Interviewer: This site on the heme-degrading monooxygenase HmoA from Actinomycetes mixes aromatic rings, charged side chains and exposed strand backbone. How does a nanobody satisfy all three?

The target is: MITLVNKVTVTGDLAEFERAHSAVAEFMRVQPGARRFQLLRSAEDPTVFVEVAEWESRDHHARALAAPGFYERAGVMRSLAEFERAMYDVVRTEEPSSGA

The starting nanobody, numbered sequentially along its chain, is: QVQLQESGGGLVQAGGSLRLSCAASGGISDIEMMAWFRQAPGKAREFAAGIKVESGSTDYEDSVKGRFTISRDNAKNTMYLQMNSLKPEDTAVYYCAAWVTRRLPGTGFTKMRWYWGKGTQVTVSS

Predicted complex (target, then binder):
Amino acid sequence: MITLVNKVTVTGDLAEFERAHSAVAEFMRVQPGARRFQLLRSAEDPTVFVEVAEWESRDHHARALAAPGFYERAGVMRSLAEFERAMYDVVRTEEPSSGA
Amino acid sequence: QVQLQESGGGLVQAGGSLRLSCAASGGISDIEMMAWFRQAPGKAREFAAGIKVESGSTDYEDSVKGRFTISRDNAKNTMYLQMNSLKPEDTAVYYCAAWVTRRLPGTGFTKMRWYWGKGTQVTVSS
């Protein structure tokens, strides 16, 4: 289990970025090993987002990037923003208590 | 910093051919992929063709498949787009782009972005 943290700074039109990101997310969430994706927007700067993406493994993520159709979708999104990415192994997950 | 210089654009009659070139310099070891995008008047910029530097794998937008061929000369750090059977609908500004990935020392993050050329005009007359 790995988590990608991807800081996104939108340099183009925000509405276009959101549509392009949605198309990439739809493509990616059906790929083998895809788990949960979240797109967070900065409360202080509307052009800054953080994507948190969970994958079963680094290999699953790498295969998804190589899948046919990825570059067509990602190319549009990538033309609208800059990215800073880091990859993390999940050390621990804490769930809230049931019946609180 | 990566710099990109396009050449080879111009005016051509429908059915004709053009070859675009893009020379890359500065920071070229960080280039993962090169691509051609195009932007017709009044339209959004679109991906036309791409090539991965390491593997040589190519990808094409459906409307140009079979007519356009992307290639790269690693020794010259130059990418080419051979455009055959040109149509008036191919009229656009063509942009060379390089997808650059670079680790940020001491942070654990990798920065990724397109670097863009200035573009070259292709006009296909009927």

Designer: It sets CDR3 along a target strand, while CDR1, CDR2 and the framework face a helix. Every structure and effect here comes from prediction, with nothing measured.

Interviewer: Take E54R in CDR2, where the glutamate has no steady target contact.

Designer: Predicted affinity is essentially unchanged. Arginine finds no partner either, which probably explains why reversing the charge matters so little.

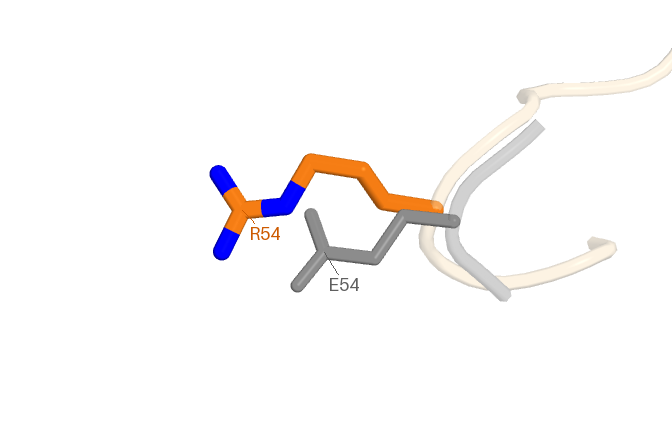
E54R, with no target residue near enough to draw; close-ups show old side chains in gray, new in orange and target residues in blue. Only one of the repeated predictions is pictured each time, with dashes for its possible hydrogen bonds; only those that persist from model to model count as bonds in the text.

Interviewer: What about W114Y? This CDR3 tryptophan rests against target R78.

Designer: It comes out far ahead in the prediction and becomes the current lead. Tyrosine keeps R78 and adds target S79, so the smaller ring may fit the helix better.

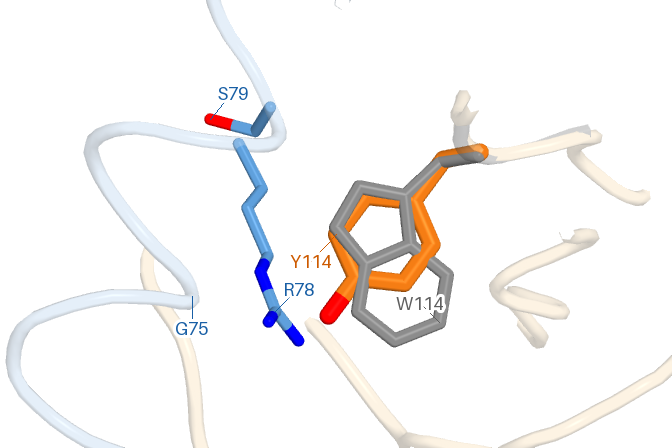
W114Y beside target G75, R78 and S79.

Interviewer: And M33S, where the CDR1 methionine touches target Y71?

Designer: Predicted affinity is higher, so the edit joins the current lead. Serine stays against Y71 and adds a hydrogen bond to it, a likely source of the gain.

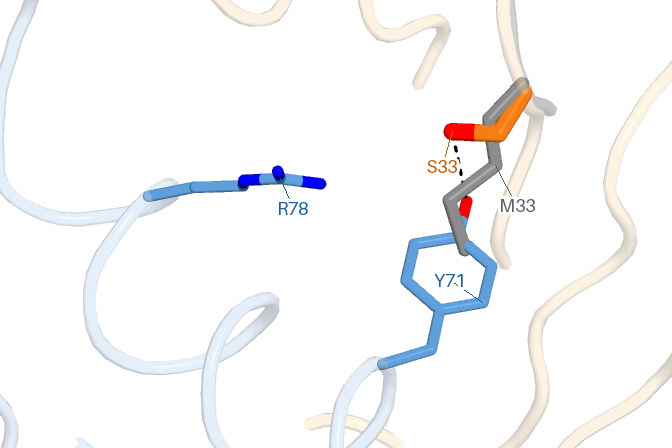
M33S with target Y71 and R78.

Interviewer: In G50L+I51L+Y114E, two CDR2 residues only graze target Y71, while the tyrosine meets target R78 and S79.

Designer: The variant falls far behind in the prediction, with no reliable binding arrangement. Losing the ring or crowding position 50 could be responsible, but the edits cannot be separated.

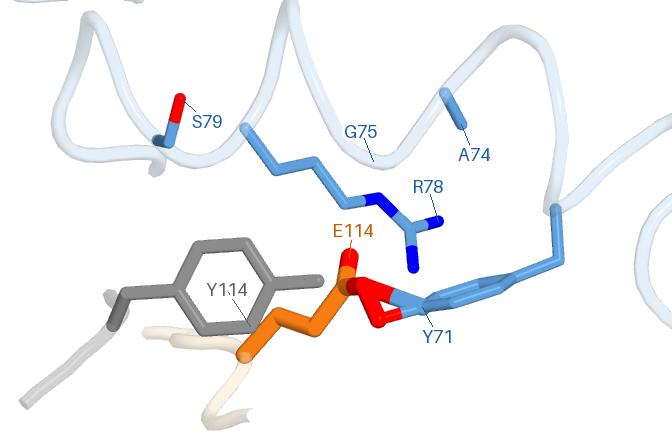
Y114E near target Y71, G75, R78 and S79.

Interviewer: How about L104I+M112Q+R113K in CDR3? L104 has no steady contact in the current lead. M112 pairs its backbone with target F83 and touches F83 and R85, and R113 forms a salt bridge with target E82.

Designer: Predicted affinity holds level. Isoleucine reaches target E84, lysine keeps the E82 bridge, and binder K111 gains one to E84. Glutamine retains only the backbone bond, so gains and losses may cancel.

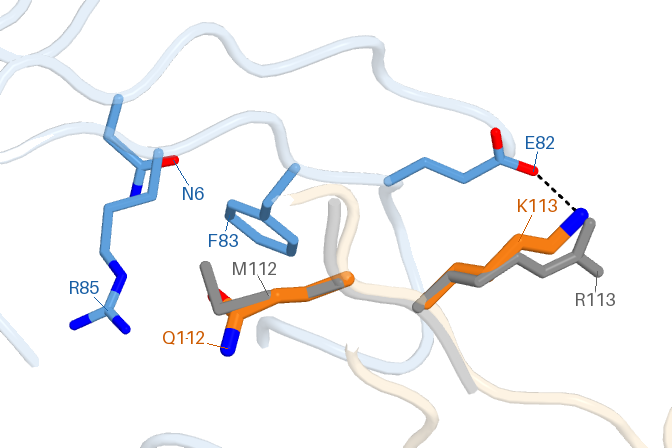
M112Q and R113K with target E82, F83 and R85.

Interviewer: Consider K52L+D59N+M112L. In CDR2, K52 hydrogen-bonds to target L65's backbone, and D59 lies against target G69, Y71 and E72, bonding to their backbone despite sharing E72's charge. M112 holds the strand.

Designer: This is expected neither to help nor to hurt. L52 and N59 touch target Y71 without those bonds, L112 preserves methionine's contacts, and binder F47 and E61 lose their helix contacts. Reduced repulsion might offset the losses.

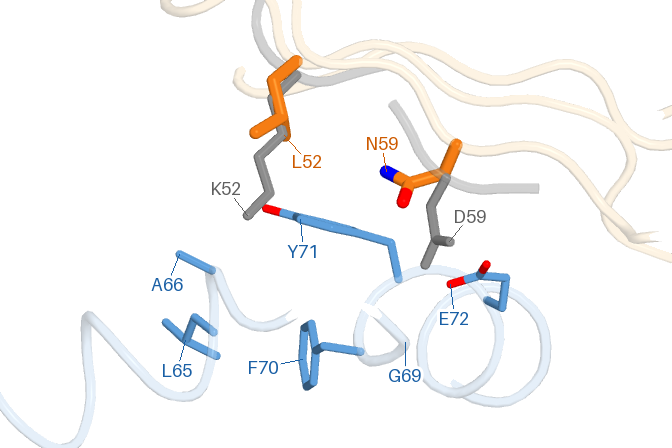
D59N and K52L near target L65, G69, Y71 and E72.

Interviewer: What happens with G50R+F109W+Y114E? G50 skims target Y71, F109 in CDR3 covers target E84, R85 and A86, and Y114 contacts target R78 and S79.

Designer: It is predicted to impair binding. Arginine bonds to Y71 and tryptophan adds target V5, but glutamate loses S79, and binder F37 and D59 lose helix contacts too. A disturbed helix interface is plausible, though no single edit can be blamed.

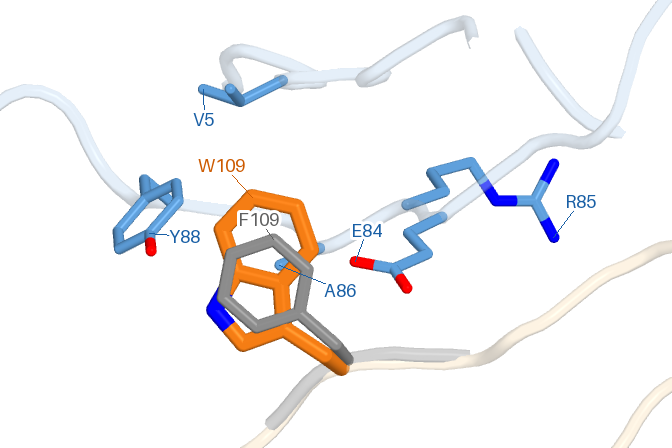
F109W with target V5, E84, R85, A86 and Y88.

Interviewer: Now K111Y, where the CDR3 lysine leans on target E84.

Designer: Predicted affinity is lower. Tyrosine keeps E84 and even hydrogen-bonds to target E82, but these two acids probably prefer a positive neighbor.

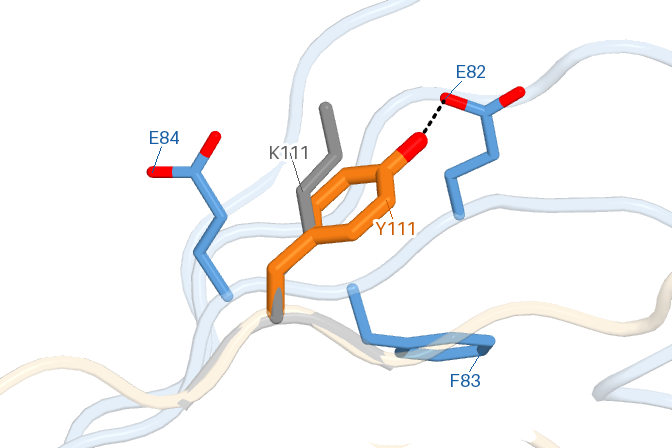
K111Y beside target E82, F83 and E84.

Interviewer: What does M112Q do alone, given methionine's backbone bond to target F83 and its contacts with F83 and R85?

Designer: The prediction is about even. The side-chain contacts go while the backbone bond survives, suggesting that strand pairing matters more here.

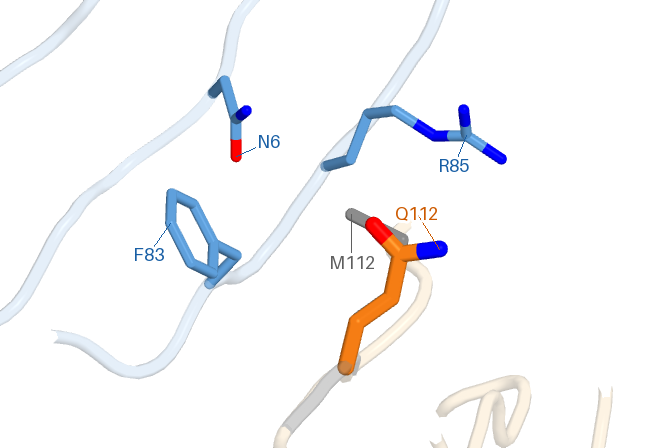
M112Q near target N6, F83 and R85.

Interviewer: And R113I, replacing the arginine that bridges to target E82?

Designer: That is expected to hurt. Isoleucine still touches E82 but cannot form a salt bridge, which again points to charge.

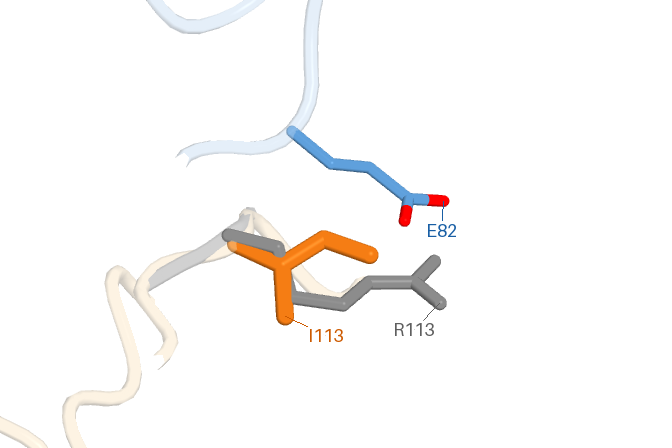
R113I with target E82.

Interviewer: K52Y changes the lysine that bonds to target L65's backbone.

Designer: Predicted affinity stays much the same. Tyrosine keeps that bond and touches target Y71, to which binder Y114 now hydrogen-bonds. The added contacts bring no evident benefit.

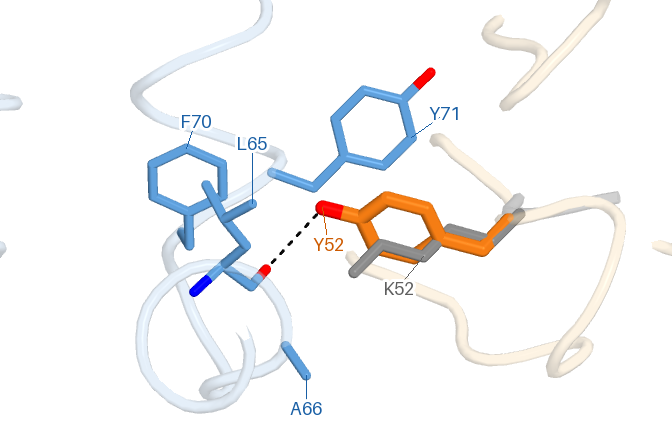
K52Y near target L65, A66, F70 and Y71.

Interviewer: What of M34E in CDR1, where methionine's backbone bonds to target Y71?

Designer: It comes out level in the prediction. Glutamate makes no steady contact, and binder F47 and E61 slip off target Y71 and E72, so these contacts may be dispensable.

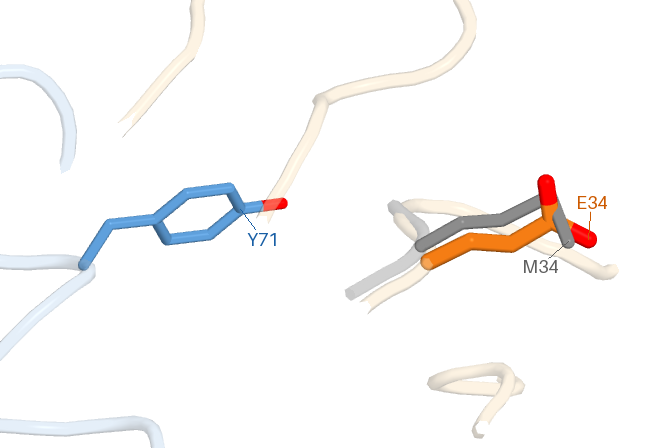
M34E with target Y71.

Interviewer: Take K52D+W99K+T110Q. K52 bonds to target L65; in CDR3, W99 lies against target R78 and F83, and T110 pairs its backbone with target R85.

Designer: Predicted affinity is far lower, and no convincing complex emerges. Swapping a large ring for a positive charge beside R78 could be costly, but the other edits may contribute.

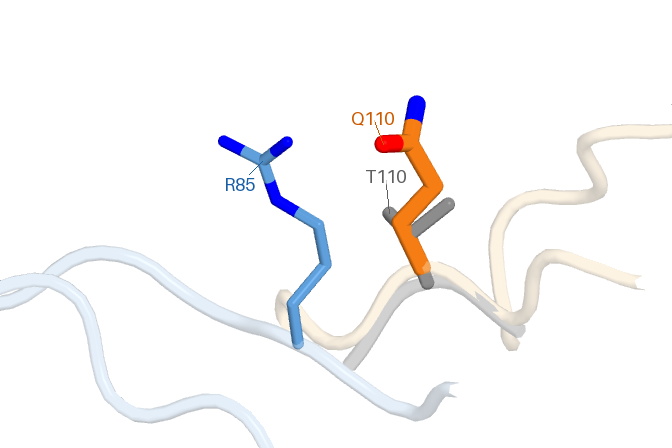
T110Q with target R85.

Interviewer: How does Y114I fare, replacing the ring against target R78 and S79?

Designer: It is predicted to impair binding severely. Isoleucine keeps only S79. Binder W99 and M112 shift toward target G75 and R78 respectively; both lose their packing against target F83, and M112 leaves R85. The ring may help position the whole loop.

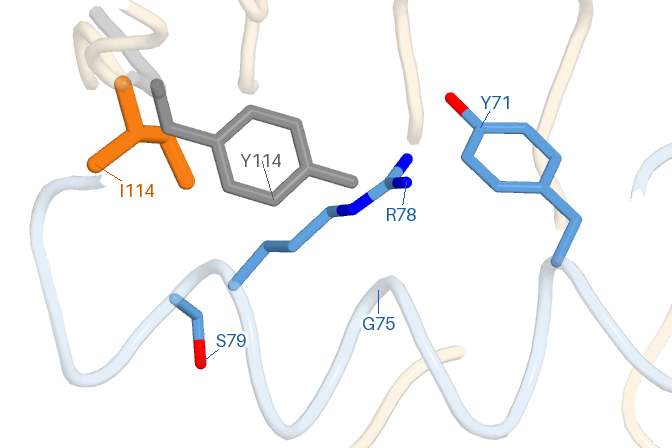
Y114I near target Y71, G75, R78 and S79.

Interviewer: Consider M34E+L104I+R113K. M34's backbone bonds to target Y71, L104 lacks a steady partner, and R113 bridges to target E82.

Designer: It comes out ahead in the prediction, and all three edits enter the current lead. The bond and bridge persist, and isoleucine adds target E84. Each edit has appeared in a variant with no predicted gain, so the contacts do not fully explain this.

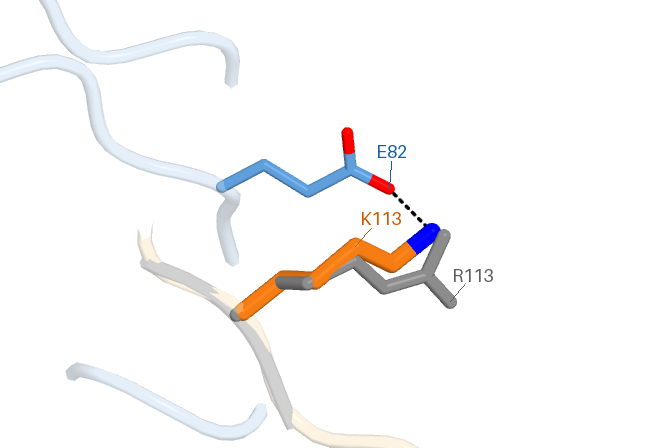
R113K beside target E82.

Interviewer: What about I51M+I104S+M112Y? I51 brushes target Y71, I104 touches target E84, and M112 holds target F83 and R85.

Designer: This is expected to hurt a great deal. Positions 51 and 104 lose contact. Tyrosine keeps the backbone bond and hydrogen-bonds to R85, but no longer rests on F83, and binder K111 loses its bridge to target E82. The ring may be too bulky, though it never appears alone.

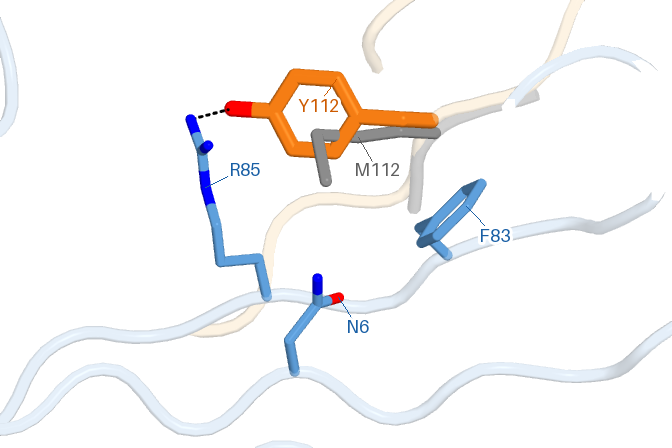
M112Y with target N6, F83 and R85.

Interviewer: And F109E, where phenylalanine covers target E84, R85 and A86?

Designer: Predicted affinity drops. Glutamate gives up that coverage and puts a negative charge near E84, and both probably count against it.

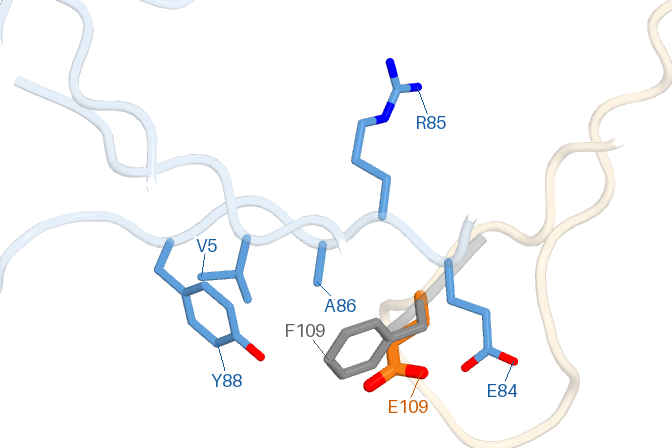
F109E near target E84, R85 and A86.

Interviewer: What if F109W replaces that same ring on target E84, R85 and A86?

Designer: Predicted affinity is about the same, so phenylalanine stays. Tryptophan keeps those contacts and adds target V5 and Y88, suggesting that the smaller ring already suffices.

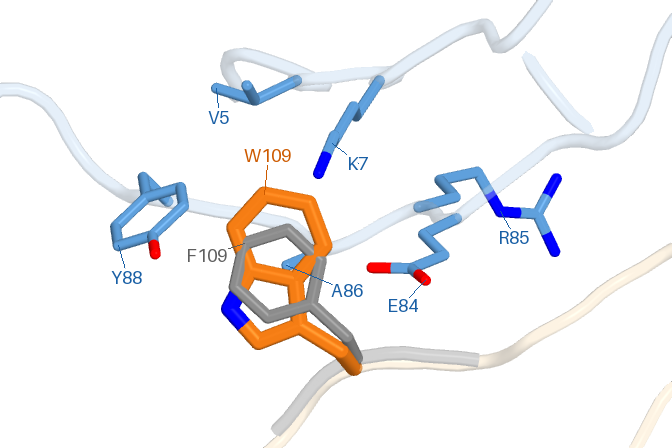
F109W with target V5, E84, R85, A86 and Y88.

Interviewer: Which design is best overall?

Designer: M33S+M34E+L104I+R113K+W114Y, which has a confidently modelled interface and far higher predicted affinity than the start.

Its sequence is: QVQLQESGGGLVQAGGSLRLSCAASGGISDIESEAWFRQAPGKAREFAAGIKVESGSTDYEDSVKGRFTISRDNAKNTMYLQMNSLKPEDTAVYYCAAWVTRRIPGTGFTKMKYYWGKGTQVTVSS

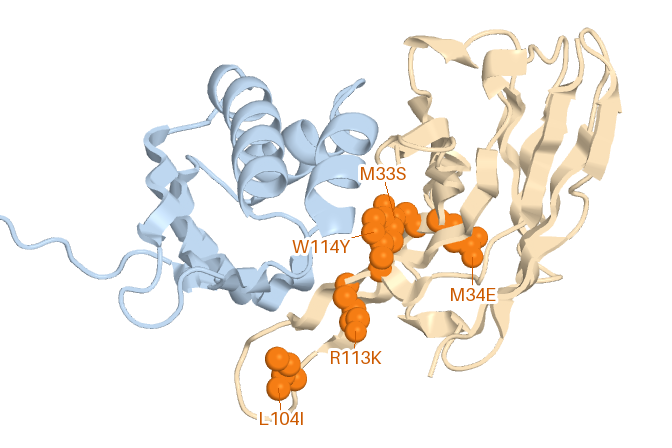
The final complex, with the target pale blue, the binder pale orange and side chains that differ from the start as orange spheres.

Interviewer: So what does this target want from a binder?

Designer: On the helix, the predictions favor tyrosine at binder position 114 against target R78 and S79, and a small hydrogen-bonding residue at 33 beside target Y71. Binder W99 spans target R78 and F83, though its importance is never isolated.

Along the strand, they favor backbone pairing from binder 110 and 112, with methionine, leucine or glutamine tolerated at 112. They prefer an aromatic ring at 109 and positive side chains at 111 and 113, facing target E82 and E84. They argue against isoleucine at 114, an acid at 109, and removing either positive charge. Extra contacts alone do not assure a predicted gain.